Design review of a minibinder against an Escherichia tail assembly chaperone

The target is a tail assembly chaperone from Escherichia, or possibly one domain of it.

Target sequence: MNNYVWSASHVSFFPKSMLPDYESAGWNLSDVVDVVDDIFQTYRSMPPEGKILGVVDGMPEWIDKPPVPNSVLLSDELARLASEYKNDRVQLNDAYVAAMVSDGPSEQTKQQAVRDQIVQRKSQYTADIAAAKLKYPI

Starting binder sequence: SKEEIEKRLEELKEALKREDSEKAKAVIRNADSELLKEIKKYLKEQGYKPHHFPQLYLEALKKAKKEKEKEKEKLGKELN

Structure prediction before any mutation:
């Protein structure tokens, strides 16, 4: 008994009974084909290690995972750099507040020292971003 | 808001973990377009295909279509 169809364009199976509902919701399912149950049961499962579900000659097939694109690697690196910068800025902002409430003869010198550290940290963050873009060109 | 989006997304994650289909559908039914984008992103990142949750995907598609129709009607009114 064959209750599912395959859509190569969506790289997915769909229950036959739901095709009108999906089409009414705006999905183009004009490419669906009937599949035997063995194909459905094989490829509905989680992929084997190192594989993803793909399309070969219009049919489901386990294919090698593609390499991670540079755009993803860059995005991940930029997120890491931003997190590190945020954490460092929290500590520098706390140091600046401490310098502001310390009521002594070196208060302005301490405040300026923290301002200089903030400027340097921003400069380093800008350089880190540029280095990341060179490492992962897109 | 960002906090509301995170709260609703966590409700969806918990509903999926517990296999609470009606709760998951309710989150999608009540979602605005920004939350729907985040839900779609989450499902894609987890590797879910429509055949894993056919009813949930259909509900998300219906909601997205309804939001598009509202935006078209609003824009058409402003032009007339």
């Amino acid at each position: 008994m064959n209750n599912y169809v395959w859509s190569a364009s969506h790289v997915s199976f769909f229950p036959k009974s739901m095709l009108p509902d999906y089409e009414s919701a705006g999905w183009n399912l004009s490419d669906v084909v009937d599949v035997v149950d063995d194909i459905f049961q094989t490829y509905r499962s989680m992929p084997p290690e190192g594989k993803i579900l793909g399309v070969v000659d219009g049919m489901p097939e386990w294919i090698d995972k593609p390499p991670v694109p540079n755009s993803v690697l860059l995005s991940d690196e930029l997120a890491r750099l931003a997190s590190e910068y945020k954490n460092d800025r929290v500590q520098l902002n706390d140091a600046y507040v401490a310098a502001m409430v310390s009521d002594g003869p070196s208060e302005q010198t301490k405040q300026q020292a923290v301002r200089d550290q903030i400027v340097q940290r921003k400069s380093q963050y800008t350089a880190d971003i540029a280095a990341a873009k060179l490492k992962y060109p897109i | 808001s960002k906090e509301e989006i995170e709260k609703r997304l966590e409700e969806l994650k918990e509903a999926l973990k517990r296999e609470d289909s009606e709760k998951a559908k309710a989150v999608i039914r009540n979602a605005d377009s920004e939350l729907l984008k985040e839900i779609k992103k989450y499902l894609k990142e987890q590797g879910y295909k429509p055949h894993h949750f056919p009813q949930l995907y259909l509900e998300a598609l219906k909601k997205a279509k309804k939001e598009k129709e509202k935006e078209k009607e609003k824009l058409g009114k402003e032009l007339n």

Every structure and every effect on binding described here comes from computation rather than experiment.

Design 1. With L61->M in the starting binder, predicted binding is weaker. L61 sits in the binder's fourth helix and rests against target Y22, A25 and W27, a largely nonpolar patch. With methionine there, the binder has no reliable placement on the target. Both side chains are hydrophobic, so the patch may prefer the compact, branched shape of leucine to a longer, more flexible chain. The starting binder remains the running best.

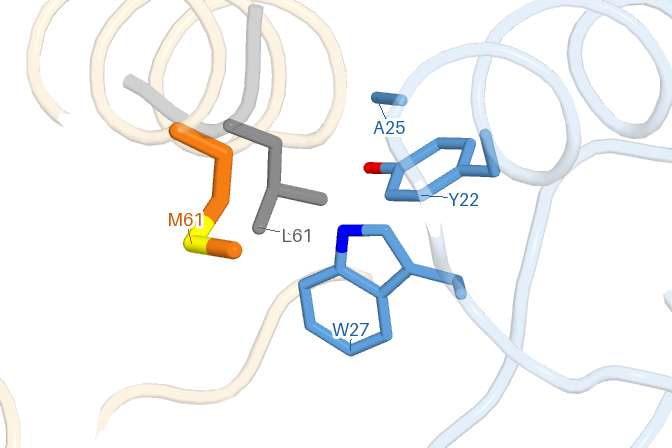
L61->M beside target Y22, A25 and W27, with the old side chain in gray, the new one in orange and target residues in blue, as in all the close-ups. Dashes in these pictures mark polar contacts in a single prediction; some don't hold up in repeat predictions, and the text doesn't count them.

Design 2. The predicted effect of K49->I is negative. K49, in the binder loop before the fourth helix, only grazes target V11 and S12, yet the isoleucine design yields no dependable complex. Such light contacts do not explain the loss, although a side chain that branches next to the backbone may suit this loop poorly. The replacement is dropped.

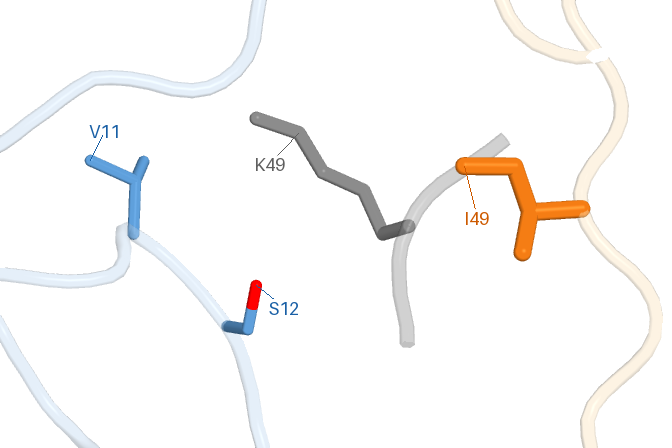
K49->I, laid onto the earlier design's pose, near target V11 and S12.

Design 3. Y57->L + L61->V is predicted to be harmful. In the running best, both helix residues lie against target Y22, and binder L61 also meets target A25 and W27. After the replacements, the binder's position is uncertain. Each side chain becomes smaller, which plausibly leaves the target's aromatic rings less well covered, but their separate effects are unknown. Neither is kept.

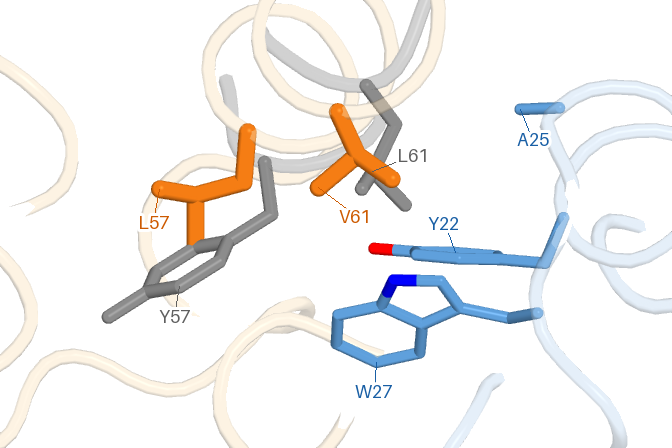
Y57->L + L61->V, superimposed on the earlier design's pose, with target Y22, A25 and W27.

Design 4. For P54->V + Y57->F, predicted binding is reduced. P54, early in the binder's fourth helix, nestles against target P15 and M18, and its backbone hydrogen-bonds to target Y22, which binder Y57 also touches. The pair removes the proline ring and the tyrosine hydroxyl, and no trustworthy bound arrangement emerges. Either loss could be responsible, and the running best stays as it is.

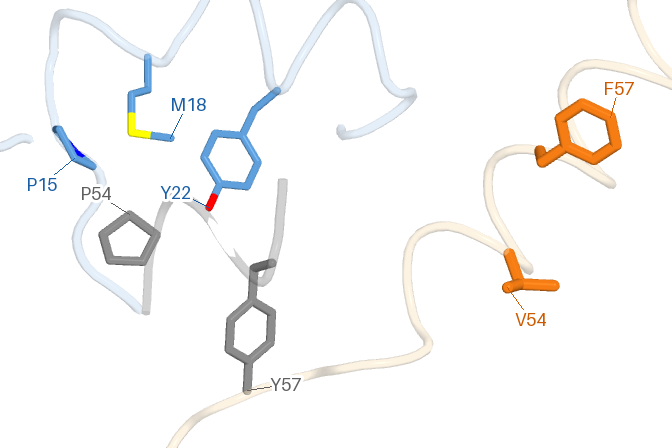
P54->V + Y57->F, laid onto the earlier design's pose, with target P15, M18 and Y22.

Design 5. P54->V on its own makes predicted binding weaker. The complex is again uncertain, so this replacement is enough to do harm while binder Y57 is intact. Valine is nonpolar and similar in size to proline, but it does not lock the backbone in a ring. That constraint may help hold the binder's backbone toward target Y22 and its side chain against target P15 and M18. Proline stays.

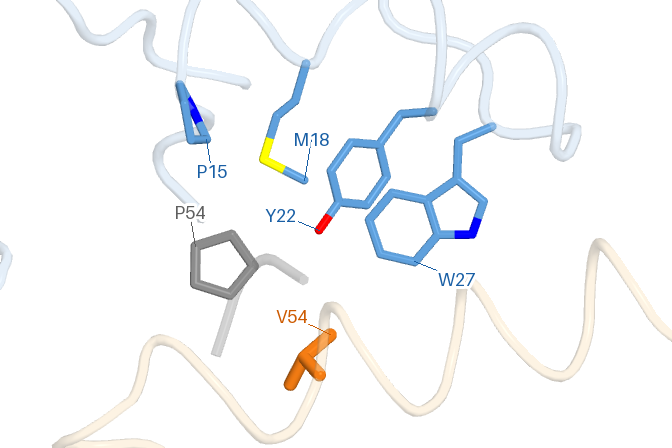
P54->V, superimposed on the earlier design's pose, among target P15, M18, Y22 and W27.

Design 6. With A60->M, predicted binding is much stronger. Position 60 is in the binder's fourth helix, and neither alanine nor methionine makes lasting contact with the target. The gain in contact appears in the loop, where binder H51 adds a hydrogen bond to the backbone of target R44. The larger side chain may fill space within the binder and so settle the helix and loop, though the contacts do not establish this. The design becomes the running best, and M60 is carried forward.

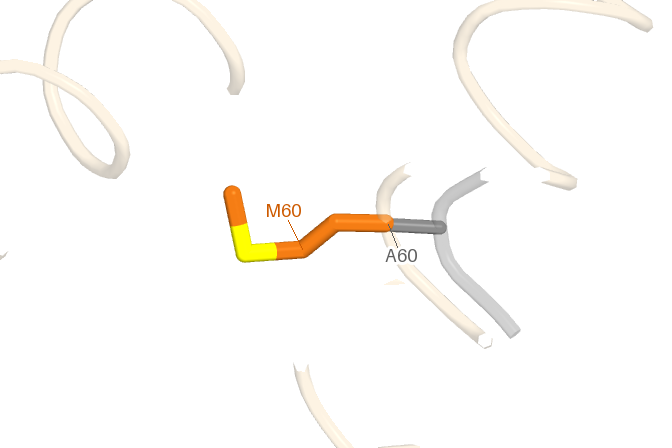
A60->M, with no target residue close enough to be drawn.

Design 7. The predicted effect of H52->Y + L61->M is strongly negative. In the running best, binder loop residue H52 hydrogen-bonds to the backbone of target R44 and leans on target M46, while binder L61 covers target A25 and W27. The new design cannot be placed with any assurance. Tyrosine may be too long to reproduce the histidine's bond, but L61->M is already unfavorable in design 1, so the blame cannot go to position 52 alone. Both are discarded.

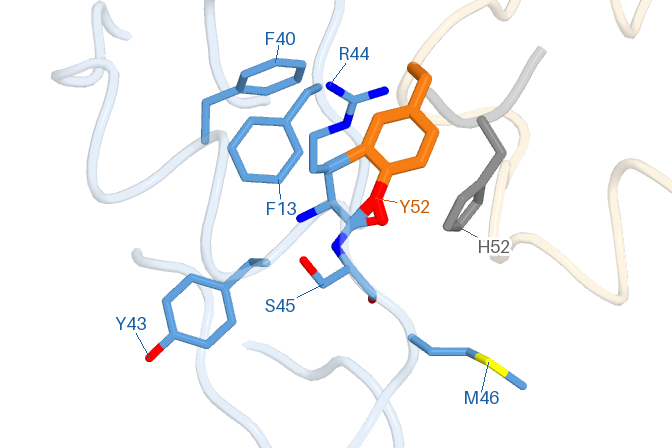
H52->Y with target F13, F40, Y43, R44, S45 and M46.

Design 8. K49->Y + Q55->E is predicted to be helpful. Where binder K49 only skims target V11 and S12, Y49 lies against target L53 and hydrogen-bonds to its backbone. Binder H52 also gains a bond to the backbone of target S45. In the binder's helix, E55 has looser contact with target M18 than Q55 does. The contacts suggest that tyrosine contributes, with a reach and a hydroxyl that the isoleucine of design 2 lacks, but no design separates the two replacements. Both enter the new running best.

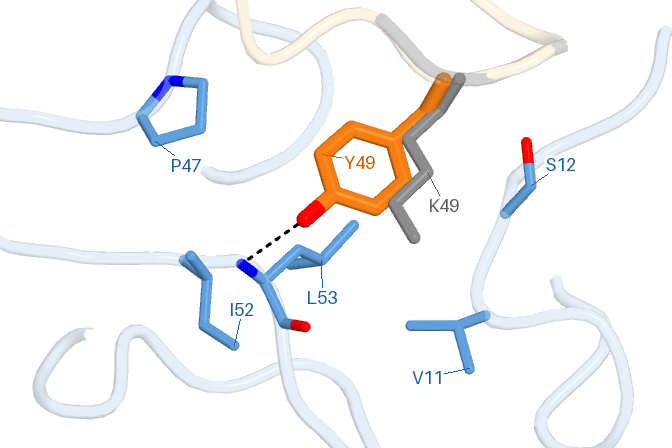
K49->Y with target V11, S12, P47, I52 and L53.

Design 9. For L58->F + L61->Y, predicted binding is greatly reduced. Both helix positions actually touch more of the target. Binder F58 keeps target M18, D21 and Y22 and adds A25, while binder Y61 keeps target A25 and W27 and adds G26, including a hydrogen bond to its backbone. Elsewhere, however, binder P50 loses target W27, binder P54 loses target M18, and binder H52 loses its bond to target S45, although binder E55 moves against target M18. The bulky rings seem to shift the binder at the expense of its fit around the loop. Both leucines are retained.

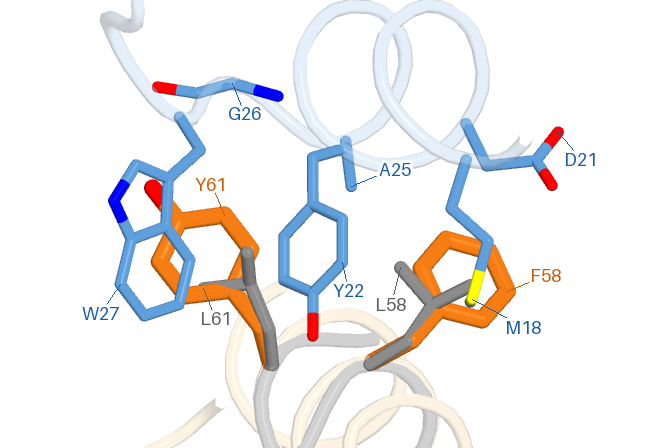
L58->F + L61->Y facing target M18, D21, Y22, A25, G26 and W27.

Design 10. H51->D makes predicted binding much weaker. In the running best, this loop histidine hydrogen-bonds to target S12 through both its backbone and its side chain. It also bonds to the backbones of target F13 and R44 and fits against both residues. With aspartate, no credible complex is found. A short, negatively charged side chain that normally only accepts hydrogen bonds probably cannot replace a ring that can donate, accept and offer a flat contact surface. H51 is kept.

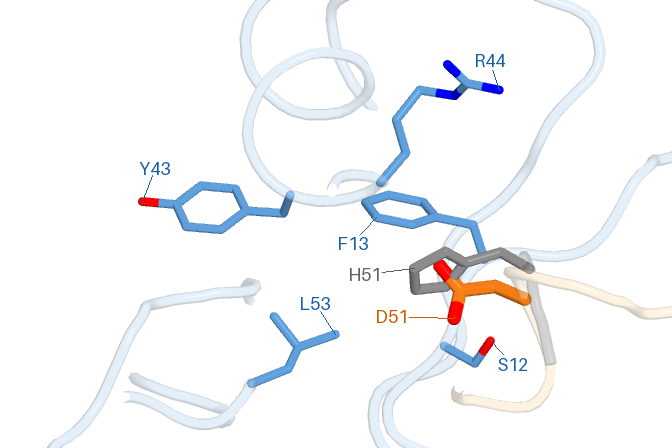
H51->D, laid onto the earlier design's pose, with target S12, F13, Y43, R44 and L53.

Design 11. H51->T + H52->Y is predicted to be very harmful. Binder H51 bridges target S12, F13 and R44, while binder H52 bonds to the backbones of target R44 and S45 and touches S45 and M46. Replacing both leaves the bound arrangement unresolved. Threonine is probably too short, and tyrosine too long, to put polar groups in the same places, though their shares of the loss cannot be separated. The running best keeps both histidines.

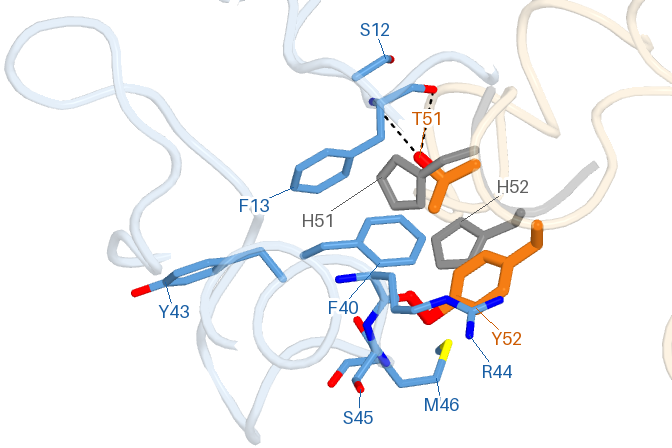
H51->T + H52->Y among target S12, F13, R44, S45 and M46.

Design 12. With P50->F + K62->Y, the predicted effect is strongly negative. In the binder's loop, F50 keeps the proline's contacts with target S12, F14 and W27, adds target H10, and bonds to target S12 through its backbone. In the helix, binder K62 only brushes target A25, whereas Y62 rests on it and bonds to the backbone of target D21. Binder Y49 and E55 gain contact with target P47 and M18, respectively. However, binder H51 trades its hydrogen bonds to target S12 for simple contact, and binder H52 loses its bond to target S45. The histidine bonds appear to be worth more than the added surface, whichever replacement disturbs them. Neither is carried forward.

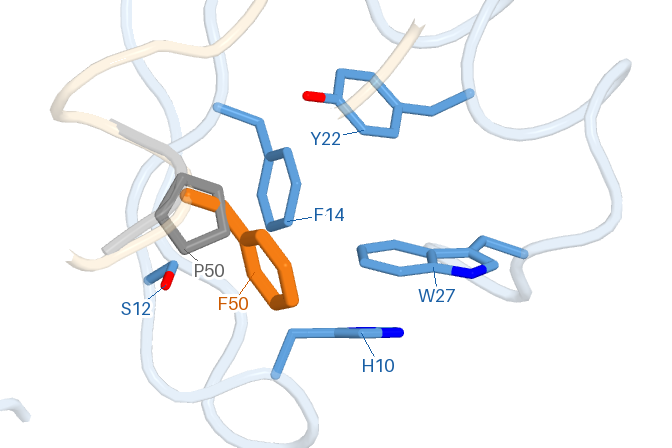
P50->F with target H10, S12, F14, Y22 and W27.

Design 13. After K65->F, predicted binding is essentially unchanged. K65, farther along the binder's fourth helix, hydrogen-bonds to the backbone of target S24 and touches target A25. Phenylalanine gives up the bond but keeps the A25 contact, and binder L61 regains contact with target Y22. Either the bond contributes little or the new nonpolar contact offsets it. The running best retains lysine.

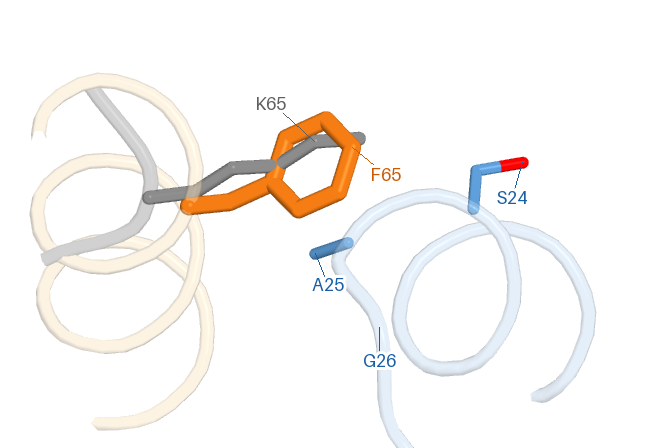
K65->F beside target S24, A25 and G26.

Design 14. Y57->G leaves predicted binding sharply reduced. In the running best, binder Y57 makes only glancing contact with target Y22, yet the glycine design has no well-defined position on the target. Direct contact does not account for so large a loss. Glycine removes the side chain and favors helices poorly, so it may undermine the helix that presents binder P54, L58 and L61. Tyrosine stays.

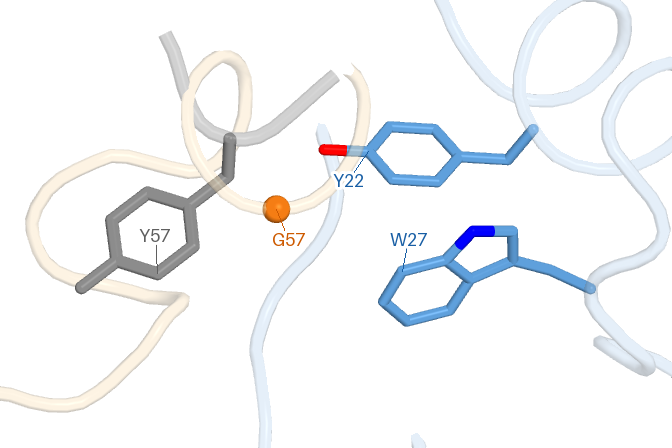
Y57->G near target Y22 and W27.

Design 15. For H52->E + K62->L, predicted binding is far weaker. Binder H52 holds target R44 to M46 through hydrogen bonds and close contact, while binder K62 scarcely reaches target A25. The new complex is too uncertain for its contacts to be read. The histidine is the likelier loss, since charged glutamate has no ring and cannot donate a side-chain hydrogen bond, but the pair does not isolate it. Both replacements are dropped.

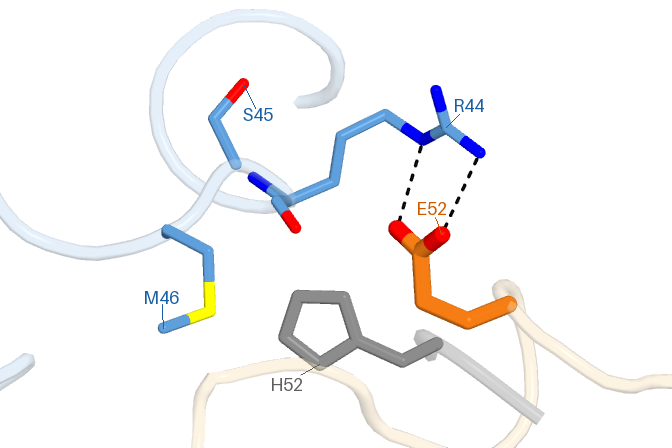
H52->E with target R44, S45 and M46.

Design 16. Y48->F is predicted to be harmless, with no clear gain. This binder loop residue lies against target M46 as either tyrosine or phenylalanine. Aromatic rings pair well with methionine, so the ring probably supplies the contact and the hydroxyl appears dispensable. The running best keeps Y48.

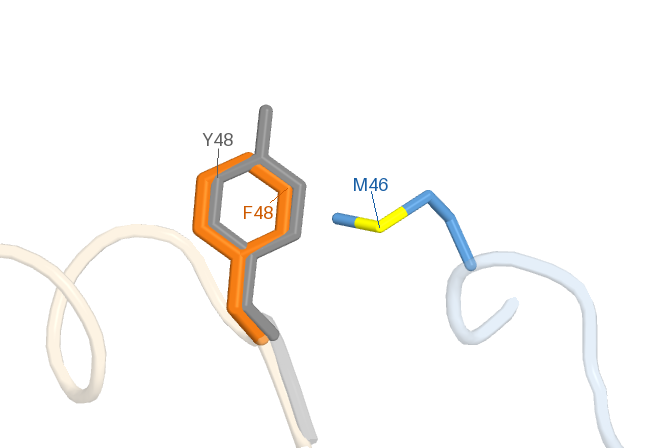
Y48->F beside target M46.

Design 17. The predicted effect of P54->T is strongly negative. Threonine still touches target P15, M18 and Y22, but the hydrogen bond from the binder's backbone to Y22 is gone. Binder K65 also loses contact with target A25, while binder Y49 picks up target V11. Like valine in design 5, threonine branches next to the backbone and lacks the ring, which supports the inference that proline sets the local geometry. The replacement is not kept.

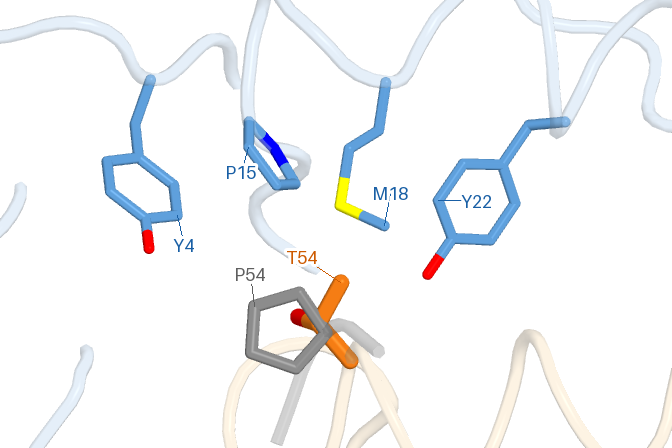
P54->T among target Y4, P15, M18 and Y22.

The overall best is design 8, which carries K49->Y + Q55->E + A60->M. Its predicted binding is much stronger than that of the starting binder, and its interface is modelled with confidence.

Final binder sequence: SKEEIEKRLEELKEALKREDSEKAKAVIRNADSELLKEIKKYLKEQGYYPHHFPELYLEMLKKAKKEKEKEKEKLGKELN

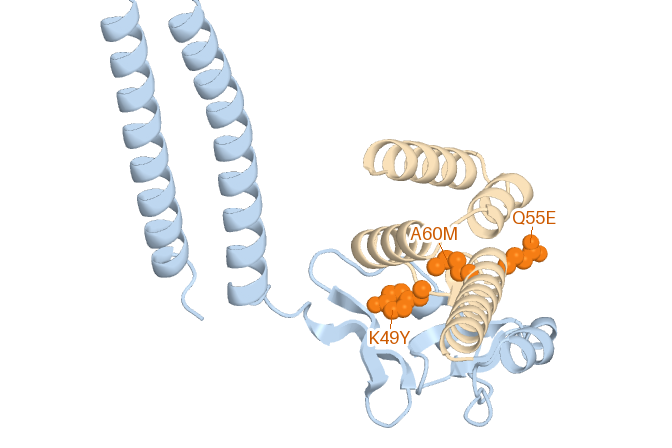
The whole final complex, with the target in pale blue, the binder in pale orange and the side chains changed by K49->Y + Q55->E + A60->M as orange spheres.

The predictions favor a binder that meets this target with a hydrogen-bonding loop followed by a helix with a compact nonpolar face. In the loop, they favor histidine at 51 to bridge target S12, F13 and R44, and histidine at 52 for the backbone of target R44 and S45. Around these sit an aromatic ring at 48 for target M46, tyrosine at 49 for target L53, and proline at 50 for target S12, F14 and W27. The evidence for binder Y49, P50, H52 and E55 comes only from paired replacements.

In the helix, the predictions favor proline at 54 against target P15, M18 and Y22, leucine at 58 against target M18, D21 and Y22, and leucine at 61 against target A25 and W27. They also favor tyrosine at 57 and methionine at 60, probably as support for the binder's own shape. Binder position 65 accepts either lysine or phenylalanine.

The binder replacements to avoid are isoleucine at 49, aspartate at 51, valine or threonine at 54, glycine at 57 and methionine at 61, along with the pairs that remove either histidine or shrink 57 and 61 together. Aromatic pairs at 58 and 61, or at 50 and 62, also greatly reduce predicted binding despite touching more of the target. The predictions favor preserving the loop's hydrogen bonds over adding contact at their expense.